# A helical minibinder on the surface of a bacterial serine aminopeptidase

The surface covered by this binder was a patch of loops and helix on a bacterial serine aminopeptidase S33 domain-containing protein. Prolines and other nonpolar residues lay across it, interspersed with exposed backbone groups available for hydrogen bonding. The binder was a 65-residue minibinder. All structures and binding outcomes described here were computed, not measured.

Target sequence: MNEIAWLRHNKIDLALHLLRVVDDPDTHPLLLLHGLGDSSPTEVPHWAEAWPGTVAALDFTGHGQSTVPRSGGYSPEVLMADADHALAHLTDGDPERKITVLGRGLGAYIALQLAGARATQVRGAILTDGPGLAGGPTGPSSQSFFALPTNGIAPDPYALVELGRDLRPGDYAMSFVRLANQGSGLSAPITVSSIFRPKWLAAVSDQPGVVESTIAEALALYA

Starting binder sequence: GREEEEAEEYLERSMDFYLSILRKYGKKWTPEELKILKDFMKDILDYYKDDYPSLEKYKDRLEEI

Predicted starting complex, target first:
């Protein structure tokens, strides 16, 4: 049964879908971040059923059941703030607690940002194929891709236009890898499970602390 | 070369993505919302028409929506 935790962020109400809740402090929550124009799945994805902890999925601003702002204003930093609110909720504000995050396309970029900005609270970030910030396949082209059932709510067309391409300098994404490596207790806090690699992801993939794996392998690593 | 083939592939994937979104959600948008995405796609297609003639197929597909 899906429950929504509503997170207030300025004038935005974010829908955090609690797909499965596990009250066990020895487990880490898994946060799912959708691709551009998509939204949260309505149930725990099959490929995540073995995850031992809570599984949650965030609707980004302008998507799913989250607030649509009147006139755009989307950026990766706005969405990183969305994801940061989800992290704060899932860790109950406790700086000692950690999450693992998996993102598709746009969500992968945001997962990377979060892994750097909150390196001591992100156990691992799993970067996968998906739409947004210069694309990724919308269908089954990655090794472990499965279509996720979603609620079908139309995304804000301003989000589609403003978040389609990565306009940041090439070293911006790599700075989050460096931050993740500095603050992580793991030798590989970031994994890449993608076939299609926009420039930012290709650059990230070559860095220390970033390894290629299947989604199943990455979930096992960061459980 | 390789950079041109990669750029063309990115553009084709983007157009395919936006078309899939238009087909899935176009009727759920107001005319103004629908116009935002359609105009964006037309601007891209017009900008690249001489560089990547293969993109012209997307103009017909866009008009069908």
């Amino acid at each position: 049964m899906n429950e929504i935790a509503w997170l207030r962020h300025n004038k935005i109400d974010l829908a955090l879908h609690l797909l499965r809740v596990v009250d066990d402090p020895d487990t880490h929550p898994l946060l799912l971040l959708h691709g551009l124009g998509d939204s949260s799945p309505t149930e725990v994805p099959h490929w995540a059923e073995a995850w031992p902890g809570t599984v949650a999925a965030l609707d980004f601003t302008g998507h799913g059941q989250s607030t649509v702002p009147r006139s755009g204003g989307y950026s990766p930093e706005v969405l990183m703030a969305d994801a940061d609110h989800a992290l704060a909720h899932l860790t109950d504000g406790d700086p000692e607690r950690k999450i693992t995050v998996l993102g598709r396309g746009l969500g992968a970029y945001i997962a990377l940002q979060l892994a750097g900005a909150r390196a001591t609270q992100v156990r691992g970030a799993i970067l996968t194929d998906g739409p947004g910030l210069a694309g990724g396949p919308t269908g089954p082209s990655s090794q472990s891709f499965f279509a996720l059932p979603t609620n079908g709510i139309a995304p804000d067309p301003y989000a589609l236009v403003e978040l389609g391409r990565d306009l940041r300098p090439g070293d911006y994404a790599m700075s989050f890898v460096r931050l993740a490596n500095q603050g992580s207790g793991l030798s590989a806090p970031i994994t890449v499970s993608s076939i299609f690699r926009p420039k930012w992801l290709a650059a990230v993939s070559d860095q220390p602390g970033v390894v290629e794996s299947t989604i199943a392998e990455a979930l096992a690593l960061y459980a | 070369g390789r950079e041109e083939e990669e750029a063309e592939e990115y553009l084709e994937r983007s157009m395919d993505f936006y078309l899939s979104i238009l087909r899935k959600y176009g009727k759920k948008w107001t005319p103004e919302e629908l116009k935002i995405l359609k105009d964006f796609m037309k601007d891209i297609l017009d900008y690249y028409k001489d560089d990547y003639p293969s993109l012209e197929k997307y103009k017909d597909r866009l008009e069908e929506i």

In the starting model, the binder's first helix placed Tyr10 and Arg13 against target Phe196, Phe17 and Tyr18 against target Leu160, and Tyr25 and Lys28 along the target loop from Gly152 to Pro155. Trp29, in the binder's connecting loop, continued this contact, while Glu33, Ile36 and Phe40 of the second helix covered target Pro157, Tyr158 and Val161. Below, three-digit residue numbers always belong to the target, and lower numbers belong to the binder unless stated otherwise.

## The central patch and the Phe196 loop

Carrying tyrosine 18 to tryptophan, lysine 28 to leucine, isoleucine 36 to methionine and phenylalanine 40 to leucine, the first candidate was predicted to bind far worse than the starting design. Tyr18 and Lys28 had hydrogen-bonded to the backbone of Leu160 and Gly152, respectively, while Ile36 and Phe40 had supplied nonpolar packing. Leucine's side chain cannot replace a lysine's hydrogen bond, but the candidate could not be placed reliably on the target, so the cause remained open. The starting sequence stayed as the working design.

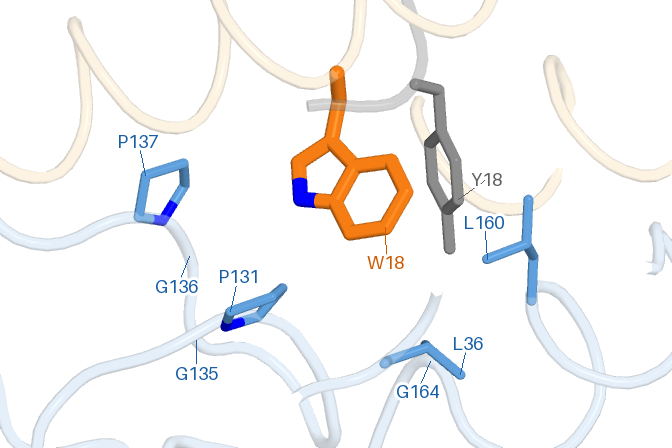
Tyrosine 18 to tryptophan, with the old side chain in gray, the new one in orange, and target residues including Pro131, Leu160 and Gly164 in blue. Only one of the repeated predictions is pictured each time, with dashes for its possible hydrogen bonds; some don't hold up in repeat predictions, and the text doesn't count them.

The predicted effect of tyrosine 10 to glutamate was to improve binding greatly. On the first helix, Tyr10 had rested against Ala134 and Phe196 and hydrogen-bonded to the backbone of Arg197. Glu10 kept only the Ala134 contact, and Lys28 gained one with Ala154. These contacts hardly explained so large a gain, although a negative charge may have suited a region containing Arg197 and Lys199. This candidate became the working design.

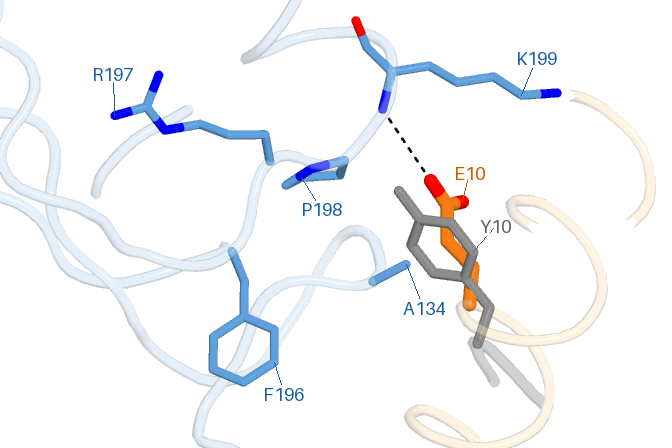
Tyrosine 10 to glutamate beside target Ala134 and Phe196 through Lys199.

## Along the binder's first helix

Under glutamate 10 to aspartate, arginine 13 to leucine, tyrosine 18 to glutamate and serine 20 to threonine, predicted binding was far worse than for the working design. The shorter Asp10 no longer reached Ala134, and Leu13 lost both the arginine's hydrogen bond to the Ala134 backbone and its contact with Phe196. The binder shifted, with Glu18 leaving Leu160 to hydrogen-bond with Ser144, Phe145 and Phe146. Position 20 made no lasting contact in either form. The new hydrogen bonds apparently did not make up for what was lost.

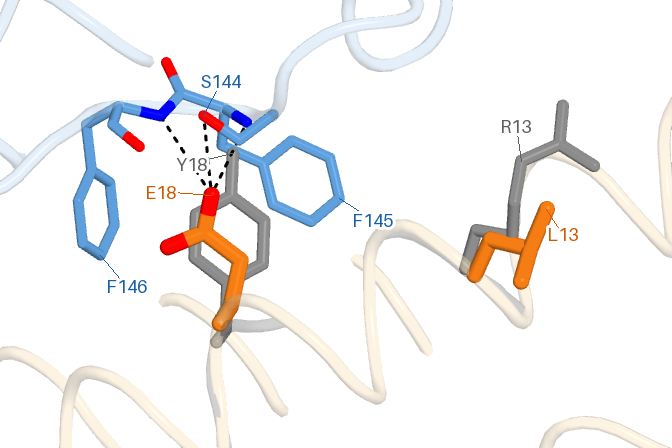
Tyrosine 18 to glutamate and arginine 13 to leucine, with target Ser144, Phe145 and Phe146 and the old binder overlaid on the new pose.

With arginine 23 to tyrosine, the binder was expected to bind much like the working design. Neither side chain engaged the target steadily, which probably explained why a charge could be exchanged for a ring. Arg13 lost its hydrogen bond to Ala134 at no evident cost. The substitution was not adopted.

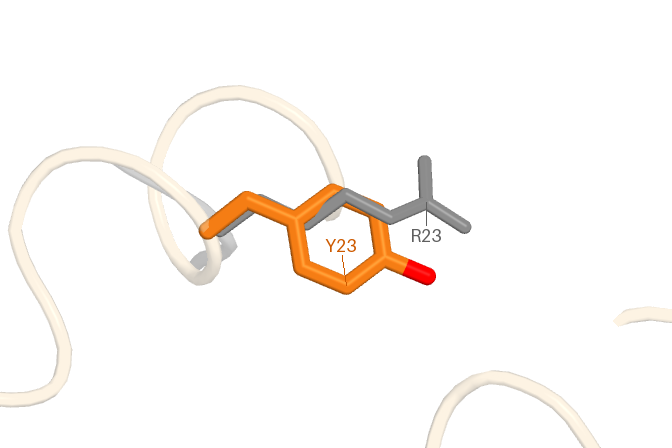
Arginine 23 to tyrosine, with no target residue near enough to be drawn.

Combining arginine 13 to glycine, tyrosine 18 to glutamate, isoleucine 21 to glutamine and tyrosine 25 to arginine sharply reduced predicted binding. Arg13 had lain against Phe196, Tyr18 against Leu160 and Tyr25 along Gly152 to Pro155, while Ile21 had only grazed the target. No trustworthy arrangement emerged for this candidate. Charged replacements plausibly suited these nonpolar surfaces poorly, and glycine tends to destabilize helices, but the effects could not be separated.

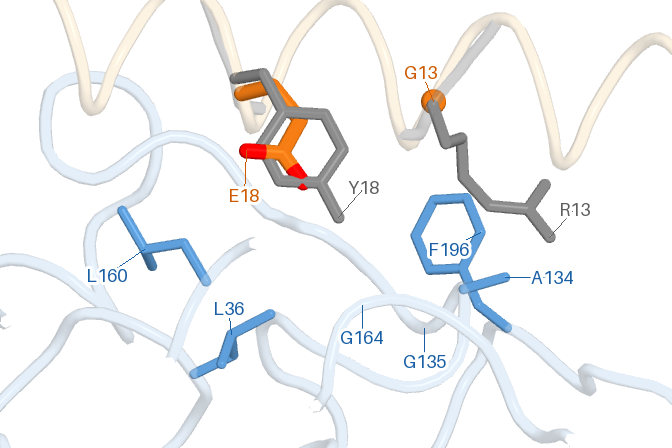
Tyrosine 18 to glutamate and arginine 13 to glycine, overlaid on the earlier pose near target Ala134, Leu160 and Phe196.

## The target helix from Pro157 to Val161

Under serine 14 to valine, isoleucine 21 to valine, isoleucine 36 to leucine and phenylalanine 40 to glutamine, computed binding was much worse. Both valines merely brushed the target. Leu36 kept the isoleucine's contacts with Pro157 and Tyr158 and added Val161. Gln40 still met Val161, but the binder moved and Phe17 lost Thr138. A polar amide may have been a poor substitute for a phenyl ring against valine, though it was not tested separately.

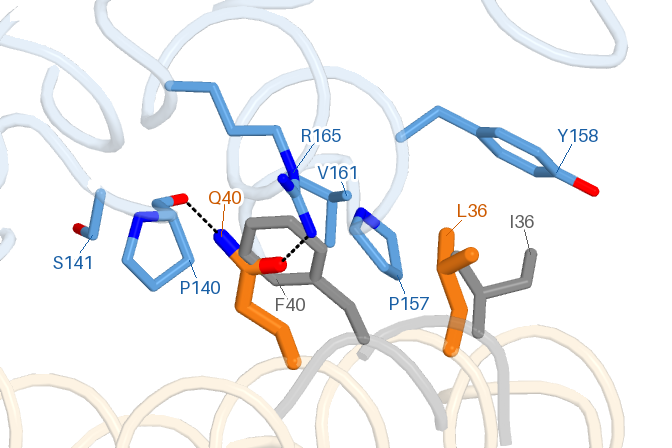
Isoleucine 36 to leucine and phenylalanine 40 to glutamine near target Pro157, Tyr158, Val161 and Arg165.

Carrying only phenylalanine 40 to isoleucine, the binder was predicted to bind far worse than the working design. Phe40 had pressed against Val161 from the second helix, whereas the Ile40 candidate had no dependable placement. Hydrophobicity alone therefore seemed insufficient here. Isoleucine is shorter and branches close to the backbone, so it probably lacked the reach and flat face of the ring.

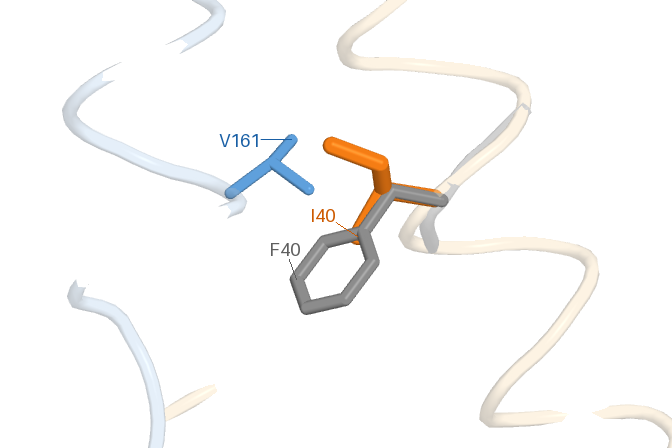
Phenylalanine 40 to isoleucine, overlaid on the earlier pose beside target Val161.

The joint effect of tyrosine 25 to arginine, isoleucine 36 to phenylalanine, leucine 37 to valine and phenylalanine 40 to leucine was a large fall in predicted binding. The original residues had covered the Gly152 loop and the adjoining helix, with Leu37 lightly touching Leu160 and Val161. The new complex was too uncertain to read contacts from. Losing the rings at positions 25 and 40 was a plausible cause, as was crowding at position 36.

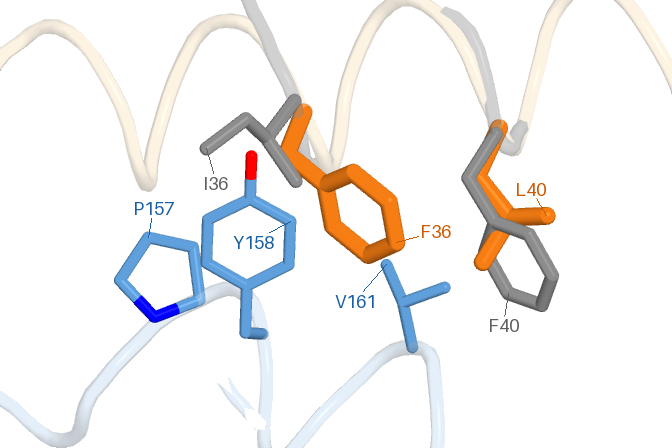
Isoleucine 36 to phenylalanine and phenylalanine 40 to leucine, overlaid on the earlier pose by target Pro157, Tyr158 and Val161.

Under tyrosine 18 to leucine alone, modelled binding was far worse. Tyr18 had both leaned on Leu160 and hydrogen-bonded to its backbone, while Leu18 found no steady partner. As the binder shifted, Phe17 picked up Phe146 and Ala147, but Glu10 and Arg13 lost their contacts around Ala134 and Phe196. Tyrosine's ring and hydroxyl thus appeared to help position the whole first helix.

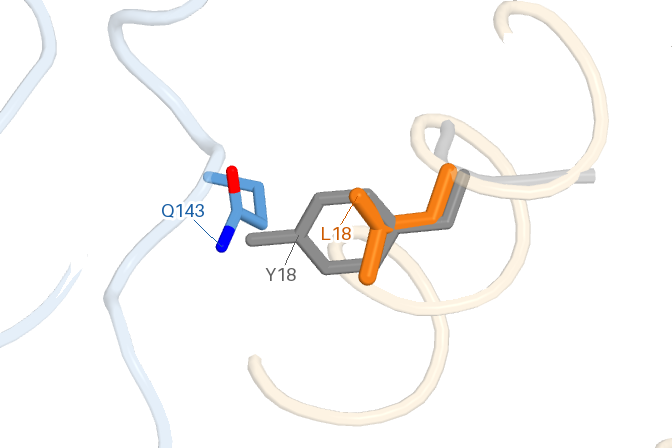
Tyrosine 18 to leucine near target Gln143, with the old binder overlaid on the new pose.

## The Gly152 loop and the margins

Carrying alanine 7 to glutamate, arginine 23 to tyrosine, lysine 28 to glutamine and tyrosine 47 to glutamate, the binder was predicted to bind better than the working design. In a shifted pose, Gln28 kept the lysine's contacts with Gly152 and Ala154 and added a hydrogen bond to the Ala154 backbone. An amide can both donate and accept hydrogen bonds, which suits exposed backbone. Positions 7, 23 and 47 had no steady contacts before or after, yet their changes made the binder more negative, so Gln28 could not take sole credit. All four substitutions entered the working design.

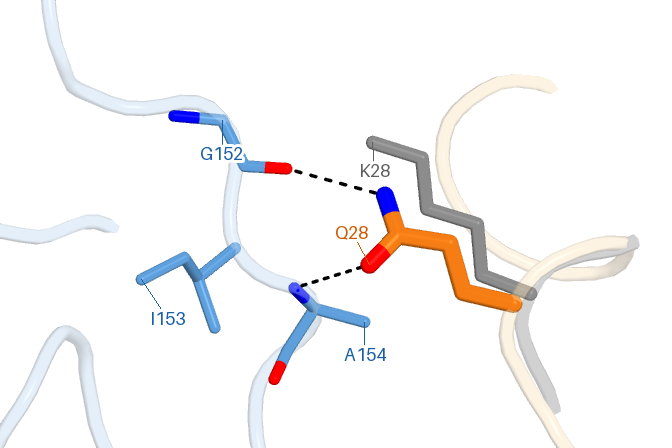
Lysine 28 to glutamine beside target Gly152, Ile153 and Ala154.

Changing aspartate 16 to asparagine did essentially nothing to predicted binding. Neither residue at this first-helix position held a contact with the target, suggesting that its charge mattered little. The working design was unchanged.

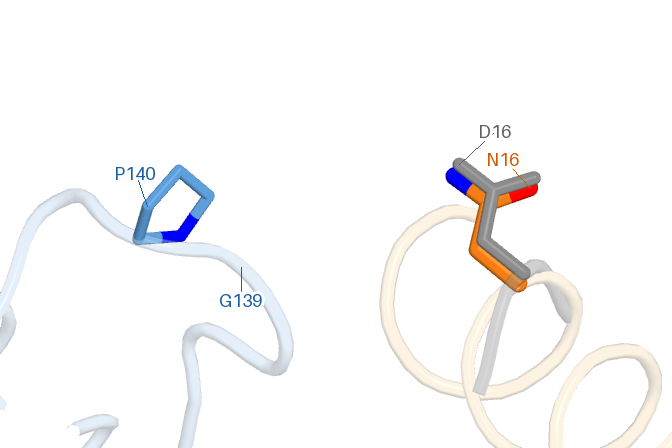
Aspartate 16 to asparagine, shown with target Gly139 and Pro140.

## The connecting loop, the second helix and the flanks

Under leucine 37 to isoleucine, computed binding was about the same. This second-helix residue exchanged contact with Leu160 for contact with Pro157, apparently an even trade between nonpolar partners. The working design kept Leu37.

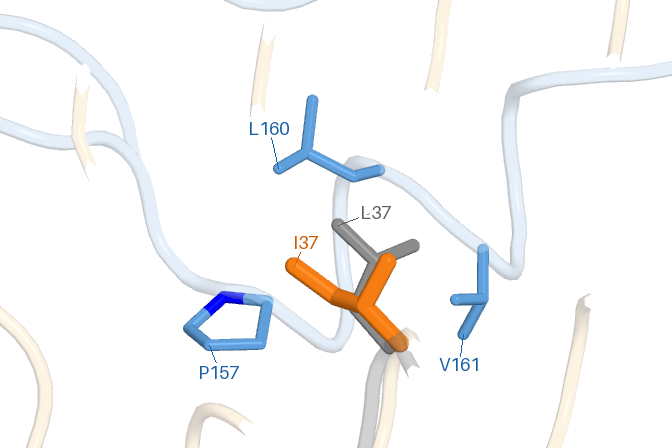
Leucine 37 to isoleucine near target Pro157, Leu160 and Val161.

With tyrosine 18 to leucine, serine 20 to alanine, leucine 37 to phenylalanine and phenylalanine 40 to tyrosine, the binder was expected to bind worse than the working design. Phe37 added Pro157 to its Leu160 contact, and Tyr40 kept Val161 while reaching Arg165 and hydrogen-bonding to the Gly164 backbone. Position 20 stayed out of contact, and Leu18 again lost Leu160. The binder shifted toward Leu148 and Pro149, and Phe17 left the target's Leu36 and Pro131. Given its effect alone, removing Tyr18 may have outweighed the added contacts.

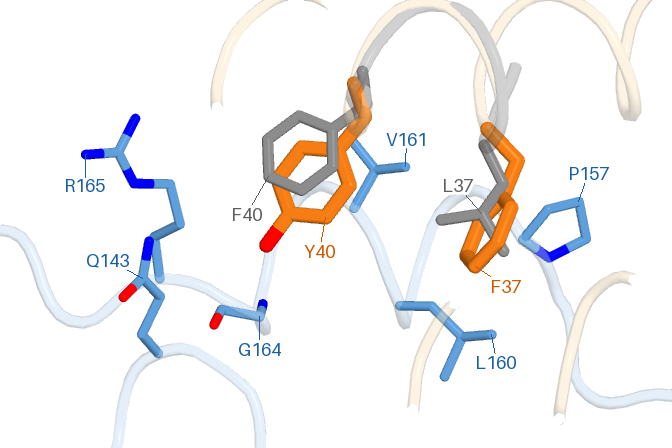
Phenylalanine 40 to tyrosine and leucine 37 to phenylalanine near target Pro157, Leu160, Val161, Gly164 and Arg165.

Together, aspartate 16 to asparagine, tryptophan 29 to tyrosine, isoleucine 36 to leucine and leucine 37 to isoleucine improved predicted binding. In the connecting loop, the smaller Tyr29 gave up packing against Pro155 and Leu160 but retained Ala154, Pro157 and the hydrogen bond to the Pro155 backbone. Leu36 had the same partners as Ile36, position 37 moved from Leu160 to Pro157, and Asn16 remained free. As the binder resettled, Glu7 formed a salt bridge with Lys199, Glu10 met Pro198 and Ile21 met Pro155, while Phe17 lost Pro131.

The substitutions at 16 and 37 had each been neutral alone, so the gain probably came from position 29, position 36 or the combination. All four were carried into the working design.

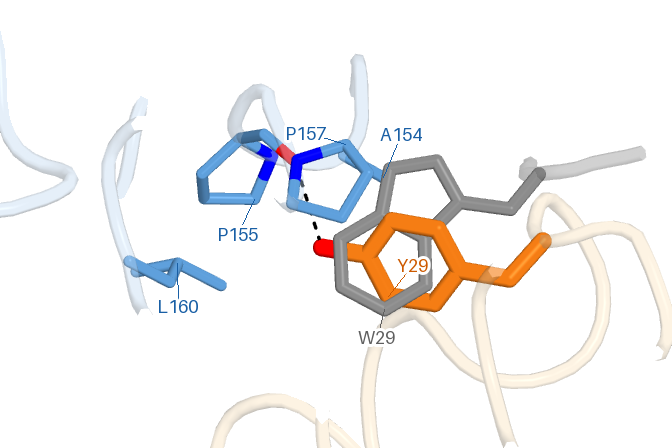
Tryptophan 29 to tyrosine beside target Ala154, Pro155, Pro157 and Leu160.

Under glutamate 10 to isoleucine, leucine 19 to serine, isoleucine 37 to leucine and phenylalanine 40 to proline, predicted binding was worse. Position 10 moved from Pro198 to Phe196, Ser19 skimmed Pro140, and Leu37 added Leu160. Phe40 had by then spanned Val161, Gly164 and Arg165, but Pro40 reached only Val161, and a salt bridge between Glu47 and Arg165 disappeared. Proline may have distorted the second helix, and removing the charge at position 10 may also have hurt, despite new contacts from Arg13, Phe17 and Ile21. The candidate was set aside.

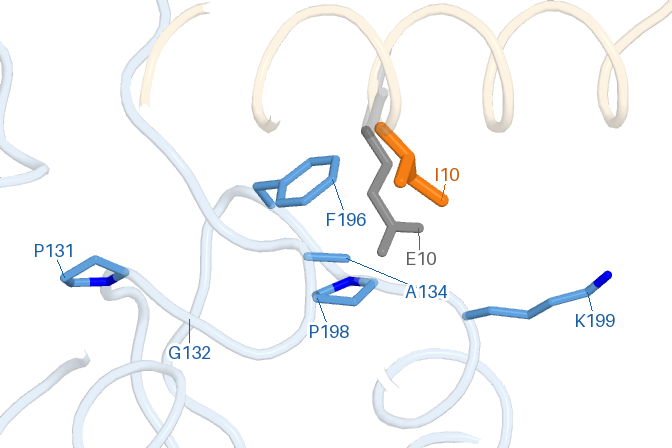
Glutamate 10 to isoleucine near target Ala134, Phe196, Pro198 and Lys199.

## The interface as a whole

The best design was the candidate that introduced Tyr29, and it was predicted to bind far better than the start, with a confidently modelled interface. Its substituted residues were Glu7, Glu10, Asn16, Tyr23, Gln28, Tyr29, Leu36, Ile37 and Glu47.

Final binder sequence: GREEEEEEEELERSMNFYLSILYKYGKQYTPEELKLIKDFMKDILDEYKDDYPSLEKYKDRLEEI

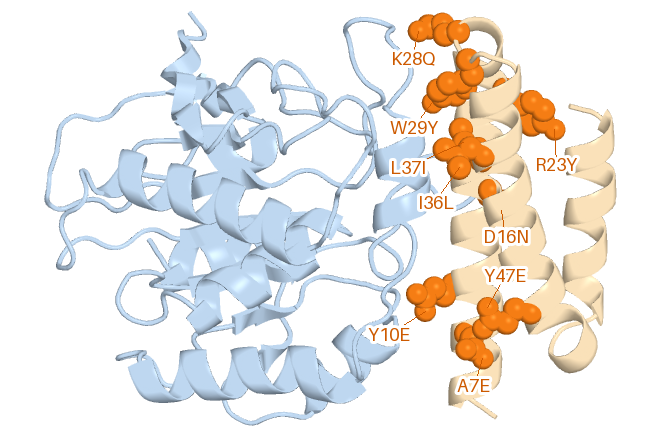
The whole final complex, with the target in pale blue, the binder in pale orange and side chains that differ from the start as orange spheres.

The predictions favored an aromatic center, with Tyr18 hydrogen-bonded to the backbone of target Leu160 and Phe40 lying over target Val161. Every candidate that replaced either fared worse, including those with no other substitution. Phe17 also sat in this center, though it was never varied. Along the target's Gly152 to Pro155 loop, the favored design used rings at 25 and 29 and an amide at 28, combining packing with backbone hydrogen bonds. Medium-sized aliphatic residues at 36 and 37 covered target Pro157.

At the flanks, the predictions favored acidic residues, most clearly glutamate over tyrosine at 10. Glu7 and Glu47 paired with target Lys199 and Arg165, although neither was tested alone, while positions 16 and 23 tolerated the changes tried. The predictions argued against aliphatic replacements at 18 or 40 and, less directly, against charged residues at 18 or 25 and glycine or proline within the contacting helices.